The target is the CsgBAC operon transcriptional regulatory protein from Roseovarius.

Target sequence: MLPDPEPSEANDIANACQSKPSKLKAHNAAVIAKLTAREFQIMDFIAKGERNKTIARLLGLSEHTIKLHVHNIFGKIGVDNRTSAARWYLSKNAQLEIE

Starting nanobody, numbered sequentially along the chain: QVQLVESGGGLVQAGDSLRLSCAASGRTSSSGFMGWFRQALGKEREFVAVILGSIGFTYYTDSVKGRFTISRDNAKNTVYLQMNSLKPEDTAVYYCARQGGDGESFTYAEEAYDYWGQGTQVTVSS

In silico complex, binder last:
């Protein structure tokens, strides 16, 4: 089957099915692209439950620098707390099978 | 330090598929992203795809979305690029890259990547 971005015909099977948009919604690729490499690295530690002091030690940065990165990450992904950030990050893999 | 070796390139016809592999050796860092770039004759090298994070976030340039899939096998330290529905405009040398710099650049920018393979040629004839 060649990928055709504009199928001009409806297969009988395709006509009988409706896709569920939230399960197959592309994860926020545009938001991921707005994170720097460092910010993504920090987000990965946040999702693992690491605290700022530990992240700072592991990356060789000051705790203050980590706090600034965390603030910027939250603004970019649209959350205001750590639990929501971790949930946003981890839901990416679950979006294919949730519901 | 880190050596990257691409394989899987070749000559194919439009509509065909190829899978590129990039094996990493040497000291690897948990902080690195791995990605694919390509350079067509006479053009600047351009971003194709990246896989990053412990859960494997992926991001693709628009011209390959839906046709190319980046994946990895952590046990083998290998990243793959599955290229389906190839078009003549996909003809290029494909490079894999691993991030190892200071982390200030975006993951789609060449400046985010310190380690590069030598490239593998993909040629798609019409």
């Amino acid at each position: 089957m060649l990928p055709d971005p504009e199928p001009s015909e409806a297969n009988d099977i395709a006509n009988a099915c409706q896709s569920k948009p939230s399960k197959l919604k592309a994860h926020n690729a545009a938001v991921i692209a707005k994170l720097t490499a460092r910010e993504f690295q920090i987000m990965d530690f946040i999702a693992k439950g690491e605290r700022n002091k530990t992240i700072a030690r592991l990356l060789g940065l000051s705790e203050h620098t980590i706090k600034l990165h965390v603030h910027n990450i939250f603004g970019k992904i649209g959350v205001d707390n750590r639990t929501s950030a971790a949930r946003w990050y981890l839901s990416k893999n679950a979006q294919l099978e949730i519901e | 330090q880190v050596q990257l070796v691409e394989s899987g390139g070749g000559l194919v016809q439009a509509g065909d598929s190829l899978r590129l592999s990039c094996a990493a050796s040497g000291r690897t860092s948990s902080s690195g992203f791995m990605g694919w770039f390509r350079q067509a004759l006479g053009k600047e090298r351009e971003f194709v795809a990246v896989i990053l994070g412990s859960i494997g976030f992926t991001y693709y340039t628009d011209s390959v979305k839906g046709r190319f899939t980046i994946s990895r096998d952590n046990a083998k330290n290998t990243v793959y690029l599955q290229m389906n529905s190839l078009k003549p405009e996909d003809t290029a040398v494909y490079y894999c890259a691993r991030q190892g710099g200071d982390g200030e650049s975006f993951t789609y920018a060449e400046e985010a990547y310190d380690y590069w393979g030598q490239g593998t040629q993909v040629t798609v004839s019409s």

Every structure and binding outcome described here is a computational prediction rather than a measurement.

Problem. The baseline, meaning the best design so far, is at first the starting nanobody. Its CDR2 residue Phe57 rests against target Ile32, Phe40, Tyr89 and Lys92. Should Phe57Asp go into affinity maturation?

Solution. No; it is predicted to undermine binding, so the baseline stays. The pose shifts and Asp57 retains only Ile32. Binder Thr107 reaches target Phe40, but binder Ser54 loses its hydrogen bonds to target Asp44. A short, charged side chain probably cannot replace a ring on this largely nonpolar patch.

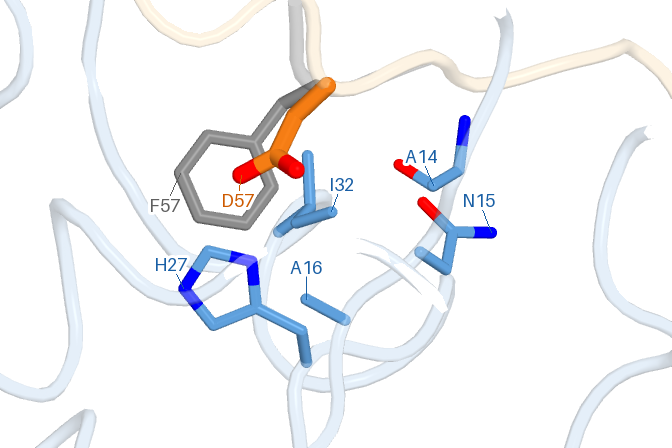
Phe57Asp near target His27 and Ile32, with the old binder laid onto the new pose and the old side chain gray, the new one orange and target residues blue. Each close-up shows one of several predicted models, with close polar atoms joined by dashes; a bond that most other predictions lack is treated as absent in the text.

Problem. Binder Phe33, in CDR1, lies against target Ala37 and Phe40. Assess whether Phe33Ser damages binding.

Solution. It does; predicted binding suffers badly, and the mutation is dropped. No reliable pose emerges. Serine likely leaves a gap where the ring covered nonpolar surface.

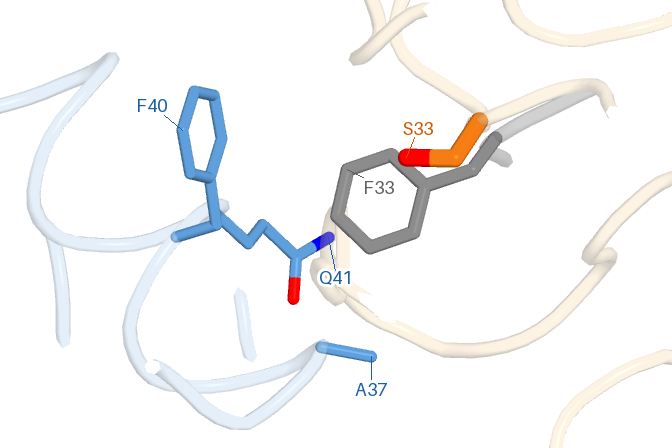
Phe33Ser laid onto the earlier pose, beside target Ala37, Phe40 and Gln41.

Problem. In CDR2, Gly53 grazes target Phe40, Asp44 and Tyr89, while Tyr59 contacts target Ala33. Would you expect Gly53Pro/Tyr59Asn to help the binder engage?

Solution. No, it should greatly hinder engagement, and neither mutation is kept. The model cannot place this variant with confidence. Proline may constrain the loop and asparagine gives up an aromatic surface, but their effects cannot be separated.

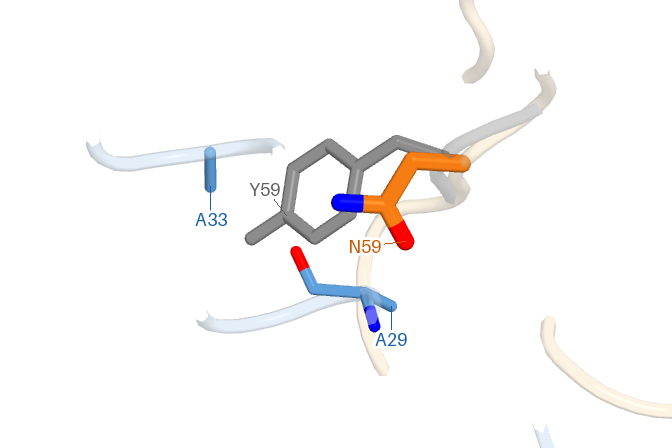
Tyr59Asn laid onto the earlier pose, near target Ala29 and Ala33.

Problem. Binder Leu52, in CDR2, touches target Phe40, and CDR3 residue Asp102 makes a backbone hydrogen bond with target Arg38. Can Leu52Arg/Asp102Gly out-bind the baseline?

Solution. No, it is predicted to fall far short and is set aside. Its pose is uncertain. A long, charged arginine may suit the Phe40 ring poorly, though glycine could also loosen CDR3.

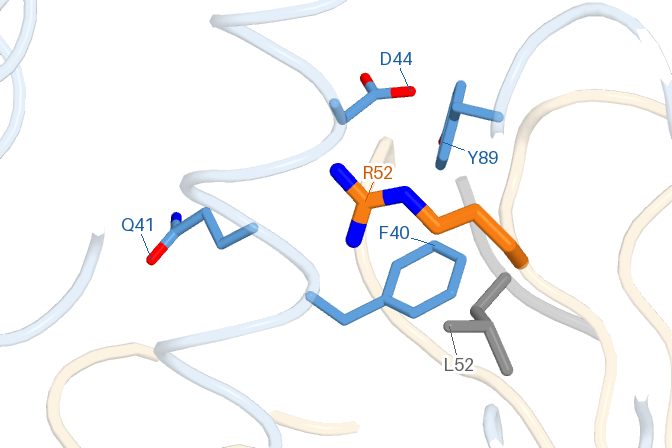
Leu52Arg laid onto the earlier pose, among target Phe40, Gln41, Asp44 and Tyr89.

Problem. Leu52Ser changes only the binder leucine that meets target Phe40. Should it go into affinity maturation?

Solution. No; it is expected to weaken binding severely, so leucine stays. No dependable pose is found. This single mutation suggests that position 52 needs more nonpolar bulk than serine offers.

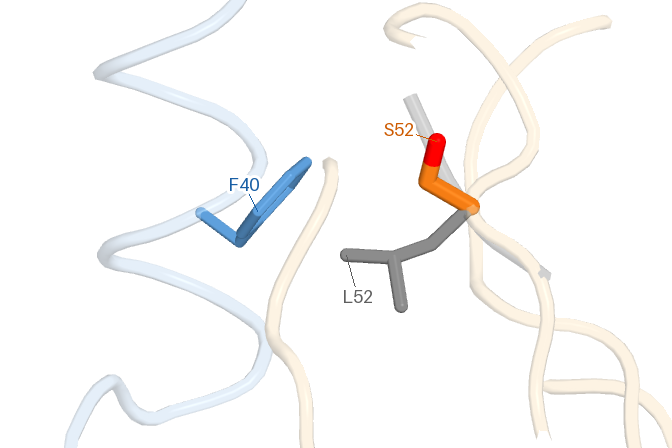
Leu52Ser laid onto the earlier pose, next to target Phe40.

Problem. In CDR3, Gly103 and Ser105 form backbone-to-backbone hydrogen bonds with target Arg38 and Ala37, respectively. Assess whether Gly103Thr/Ser105Gln damages binding.

Solution. It does; modelled binding drops sharply, and the pair is discarded. The variant has no convincing pose. Backbone pairing needs a close approach, which either larger side chain might obstruct.

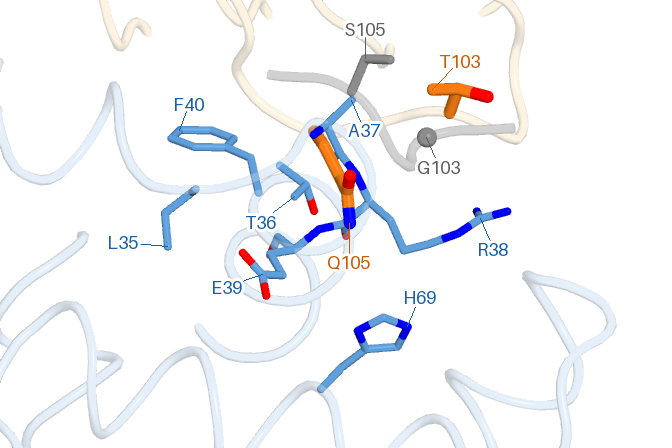
Gly103Thr/Ser105Gln laid onto the earlier pose, along target Leu35 to Phe40.

Problem. Binder Gly53 lightly touches target Phe40, Asp44 and Tyr89, and binder Ser105 pairs with the backbone of target Ala37. Would you expect Gly53Ser/Ser105Thr to help?

Solution. No, engagement should be much poorer, and the baseline stands. Small as both changes are, the binder cannot be placed reliably. Position 53 may need glycine's flexibility, or threonine's branch may disturb CDR3.

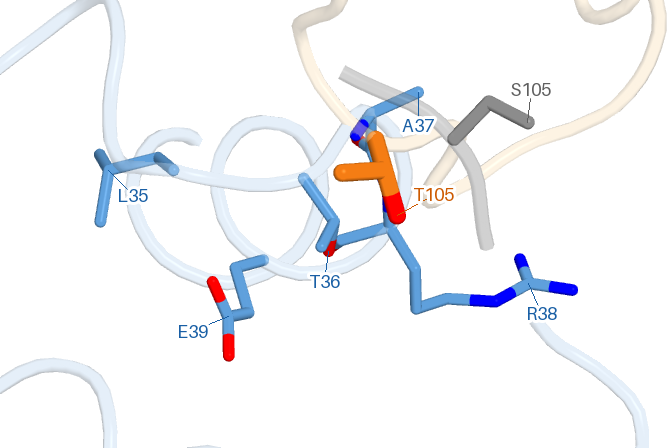
Ser105Thr laid onto the earlier pose, beside target Leu35 to Glu39.

Problem. Gly103Trp/Ser105Trp puts large rings on the binder residues that hydrogen-bond to the backbone of target Arg38 and Ala37. Can it out-bind the baseline?

Solution. No, it trails far behind in the prediction and is not kept. No trustworthy pose results. One or both rings may prevent the backbones from meeting.

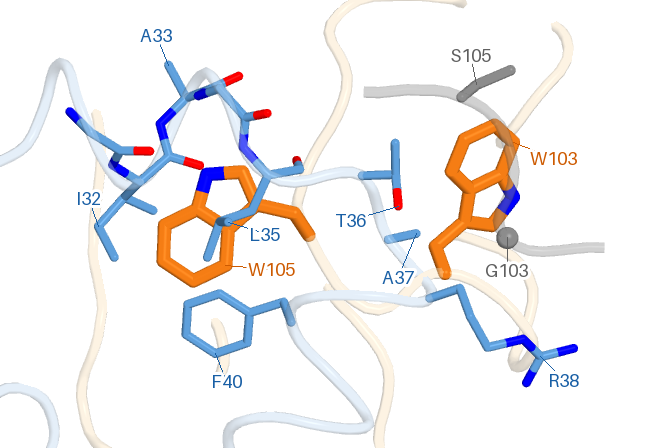
Gly103Trp/Ser105Trp laid onto the earlier pose, near target Val31 to Arg38 and Phe40.

Problem. Leu52Met gives the binder an unbranched side chain where leucine meets target Phe40. Should it go into affinity maturation?

Solution. It is optional; predicted binding is about the same, and the baseline keeps leucine. Met52 still contacts Phe40. Similar size and nonpolar character seem to matter more here than exact shape.

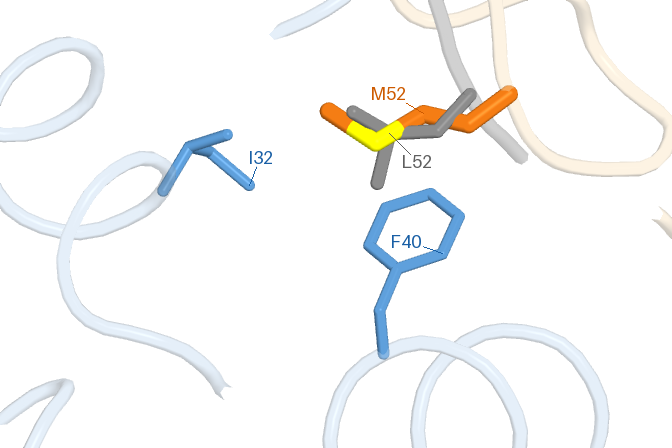
Leu52Met with target Ile32 and Phe40.

Problem. The backbone of binder Ser105 hydrogen-bonds to that of target Ala37. Assess whether Ser105Pro damages binding.

Solution. It does; predicted binding suffers greatly, so serine stays. The pose is unresolved. Proline lacks an amide hydrogen and restricts the backbone, either of which could spoil the pairing.

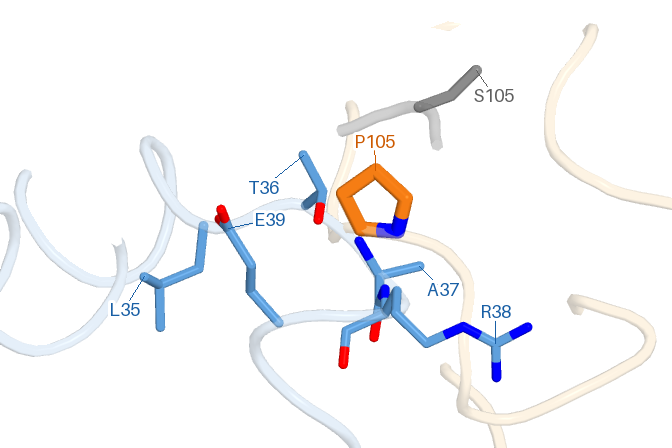
Ser105Pro laid onto the earlier pose, beside target Leu35 to Glu39.

Problem. Binder Gly56, in CDR2, makes a backbone hydrogen bond with target Lys92. Would you expect Gly56Asn to help?

Solution. No, it should strongly hinder engagement, and glycine is retained. The model settles on no reliable arrangement. The loop may need glycine's flexibility or lack room for a side chain here.

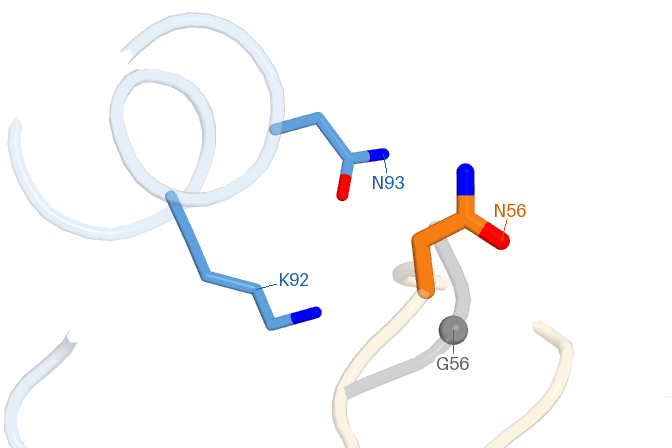
Gly56Asn laid onto the earlier pose, near target Lys92 and Asn93.

Problem. Binder Ile55, in CDR2, lies against target Tyr89, Leu90 and Lys92, while CDR3 residue Gly101 has no consistent target contact. Can Ile55Phe/Gly101Ser out-bind the baseline?

Solution. Yes, it is predicted to, and it becomes the baseline. In a shifted pose, Phe55 keeps Tyr89 and Leu90 and exchanges Lys92 for target Lys48 and Asn93. Ser101 brushes target Arg38, and binder Ser54 gains a hydrogen bond to Lys48. The broader ring plausibly covers more helix surface, although neither mutation is tested alone.

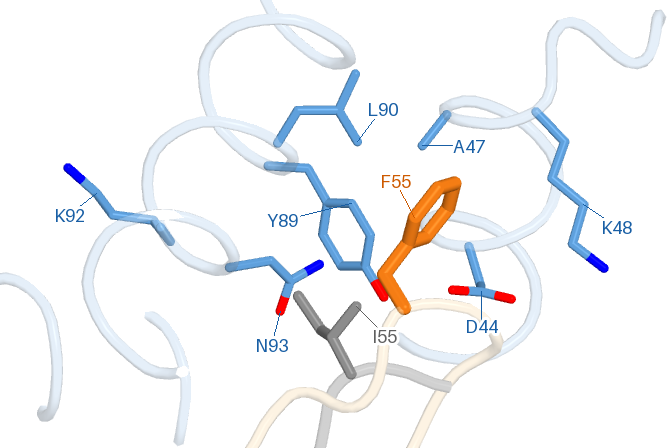
Ile55Phe among target Asp44, Ala47, Lys48, Tyr89, Leu90, Lys92 and Asn93.

Problem. Binder Gly103 now makes backbone hydrogen bonds with target Thr36 and Arg38. Should Gly103Ser go into affinity maturation?

Solution. Yes; it boosts predicted binding and joins the baseline. Ser103 loses the Thr36 bond but keeps the Arg38 backbone pairing and also nestles against that residue. As the pose shifts, binder Leu52 reaches target Tyr89, and binder Phe55 trades target Asn93 for Asp44 and Ala47. Binder Phe57 loses target Lys92. Serine seems small enough to add contact without blocking the pairing.

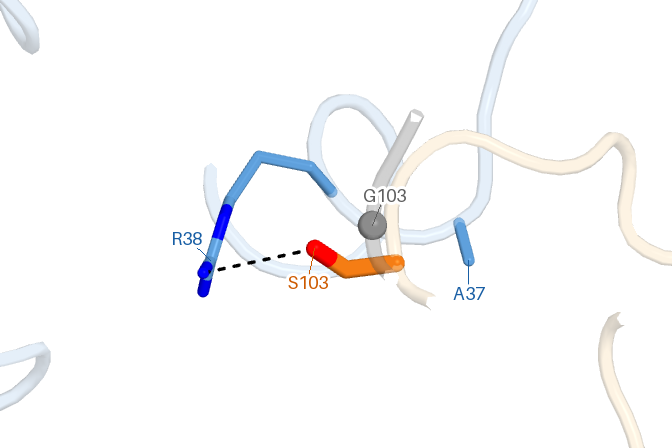
Gly103Ser beside target Ala37 and Arg38.

Problem. In CDR2, Thr58 skims target Gln95, while binder Ser105 pairs with target Ala37. Assess whether Thr58Ile/Ser105Phe damages binding.

Solution. It does; modelled binding is much weaker, and both are dropped. Ile58 still skims Gln95 and Phe105 keeps the backbone bond, but the pose moves. Binder Phe57 gains target Lys92 and Asn93, and binder Asp102 forms a salt bridge with target Arg38. Meanwhile binder Leu52, Phe57 and Tyr59 lose target Tyr89, Trp88 and Phe40, respectively. The lost aromatic contacts may outweigh the gains, whichever mutation is responsible.

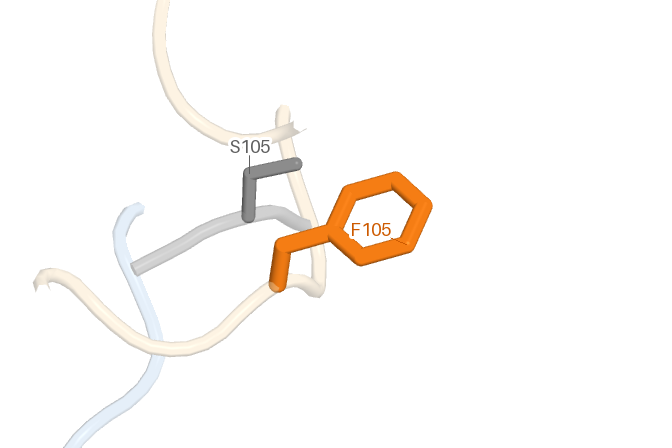
Ser105Phe, with no target residue close enough to be drawn.

Problem. Binder Leu52 contacts target Phe40 and Tyr89, and binder Thr58 just reaches target Gln95. Would you expect Leu52Ala/Thr58Asn to help?

Solution. No, it should hinder engagement considerably, and the baseline is unchanged. The pose shifts, leaving Ala52 without a lasting contact and Asn58 grazing target Lys92 and Leu96, though binder Thr107 gains target Phe40. Lost bulk at 52 would fit the serine result, but Asn58 may contribute.

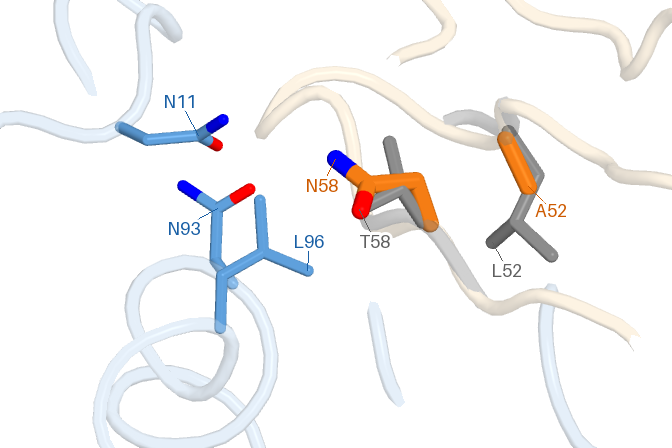
Leu52Ala/Thr58Asn, with the old binder laid onto the new pose, near target Asn11, Asn93 and Leu96.

Problem. Binder Leu52 lies against target Phe40 and Tyr89, while binder Asp102 now only brushes target Ala37. Can Leu52Ile/Asp102Ser out-bind the baseline?

Solution. Yes, in the prediction it can, and both mutations are carried forward. Ile52 keeps Phe40 but not Tyr89, Ser102 still brushes Ala37, and binder Thr107 gains Phe40. Isoleucine preserves nonpolar bulk, but these contacts neither clearly explain the gain nor reveal which mutation supplies it.

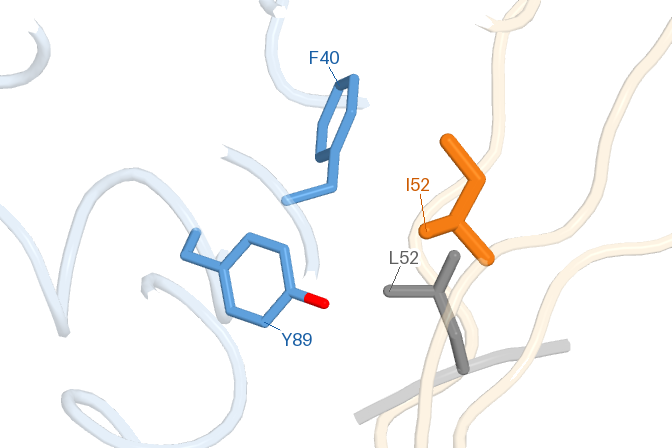
Leu52Ile with target Phe40 and Tyr89.

Problem. In CDR3, Gln99 has no stable target contact, and Thr107 touches target Ala37 and Phe40. Should Gln99Leu/Thr107Ile go into affinity maturation?

Solution. No; it is predicted to undermine binding and is left out. Leu99 reaches Ala37, while Ile107 keeps only Phe40. Binder Phe33 trades Ala37 for target Gln41, binder Tyr59 loses Phe40, and binder Ser103 no longer nestles against target Arg38. The new nonpolar groups may displace neighbours that already fit.

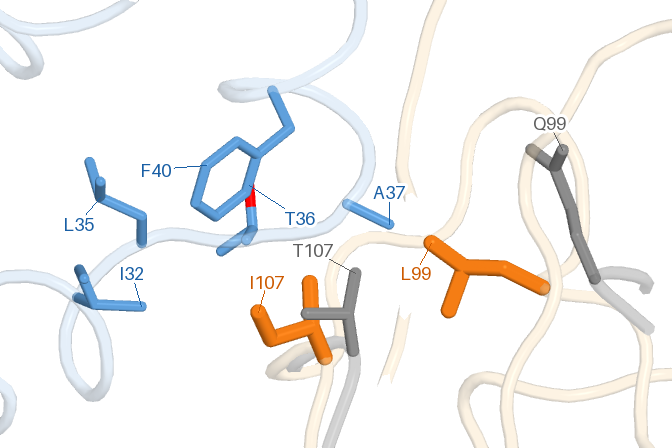
Gln99Leu/Thr107Ile near target Ile32, Leu35, Thr36, Ala37 and Phe40.

Problem. Binder Phe106, in CDR3, covers target Lys34, Leu35 and Thr36, and binder Thr107 meets target Ala37 and Phe40. Assess whether Phe106Pro/Thr107Ile damages binding.

Solution. It does; expected binding falls steeply, and the baseline stands. In the shifted pose, Pro106 only grazes Leu35 and Thr36, Ile107 keeps just Phe40, and binder Tyr59 loses Phe40. Removing the ring is probably costly, but Thr107Ile appears in both variants where Tyr59 loses Phe40 alongside a change at 107, and may share the blame.

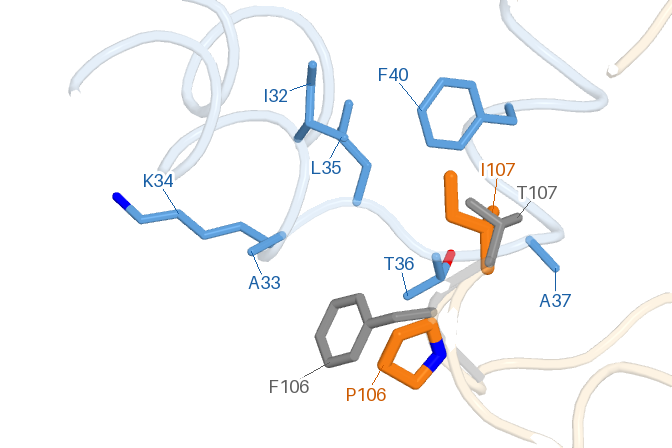
Phe106Pro/Thr107Ile along target Ile32 to Ala37 and Phe40.

The best design overall carries Leu52Ile/Ile55Phe/Gly101Ser/Asp102Ser/Gly103Ser. It is predicted to bind far better than the starting nanobody, with moderate confidence in the modelled interface.

Final sequence: QVQLVESGGGLVQAGDSLRLSCAASGRTSSSGFMGWFRQALGKEREFVAVIIGSFGFTYYTDSVKGRFTISRDNAKNTVYLQMNSLKPEDTAVYYCARQGSSSESFTYAEEAYDYWGQGTQVTVSS

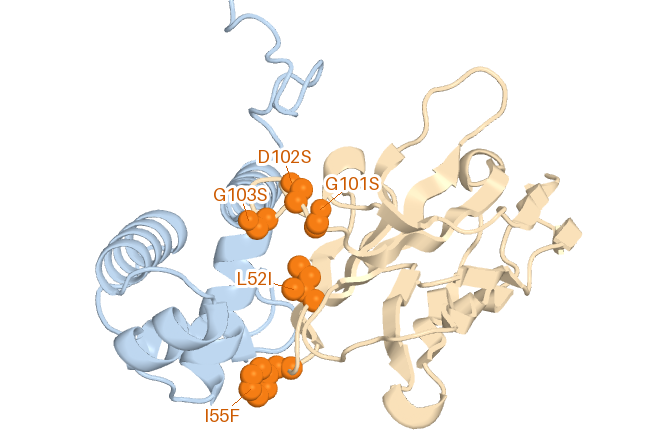
The final complex, with the target pale blue, the binder pale orange and the side chains that differ from the start as orange spheres.

The predictions favor a binder that covers the nonpolar surface around target Ile32, Ala37, Phe40 and Tyr89. That means aromatic rings at binder positions 33 and 57 and a medium-sized nonpolar residue at 52: leucine, methionine or, as tested alongside Ser102, isoleucine. Phe55, introduced with Ser101, extends the coverage to target Ala47, Lys48 and Leu90, while binder Ser54 hydrogen-bonds to target Asp44 and Lys48. Binder Tyr59 adds contact with Ile32 and Phe40.

In CDR3, the predictions favor serines at 103 and 105, whose backbones pair with target Arg38 and Ala37. Beside them, binder Phe106 covers target Lys34 to Thr36, Thr107 meets Ala37 and Phe40, and Tyr108 rests on target Ala33. The changes to avoid are serine at 33 or 52, aspartate at 57, asparagine in place of Gly56 and proline at 105. Replacing Gly53, enlarging Ser105 and placing isoleucine at 107 also look unfavorable, though that evidence comes only from paired mutations.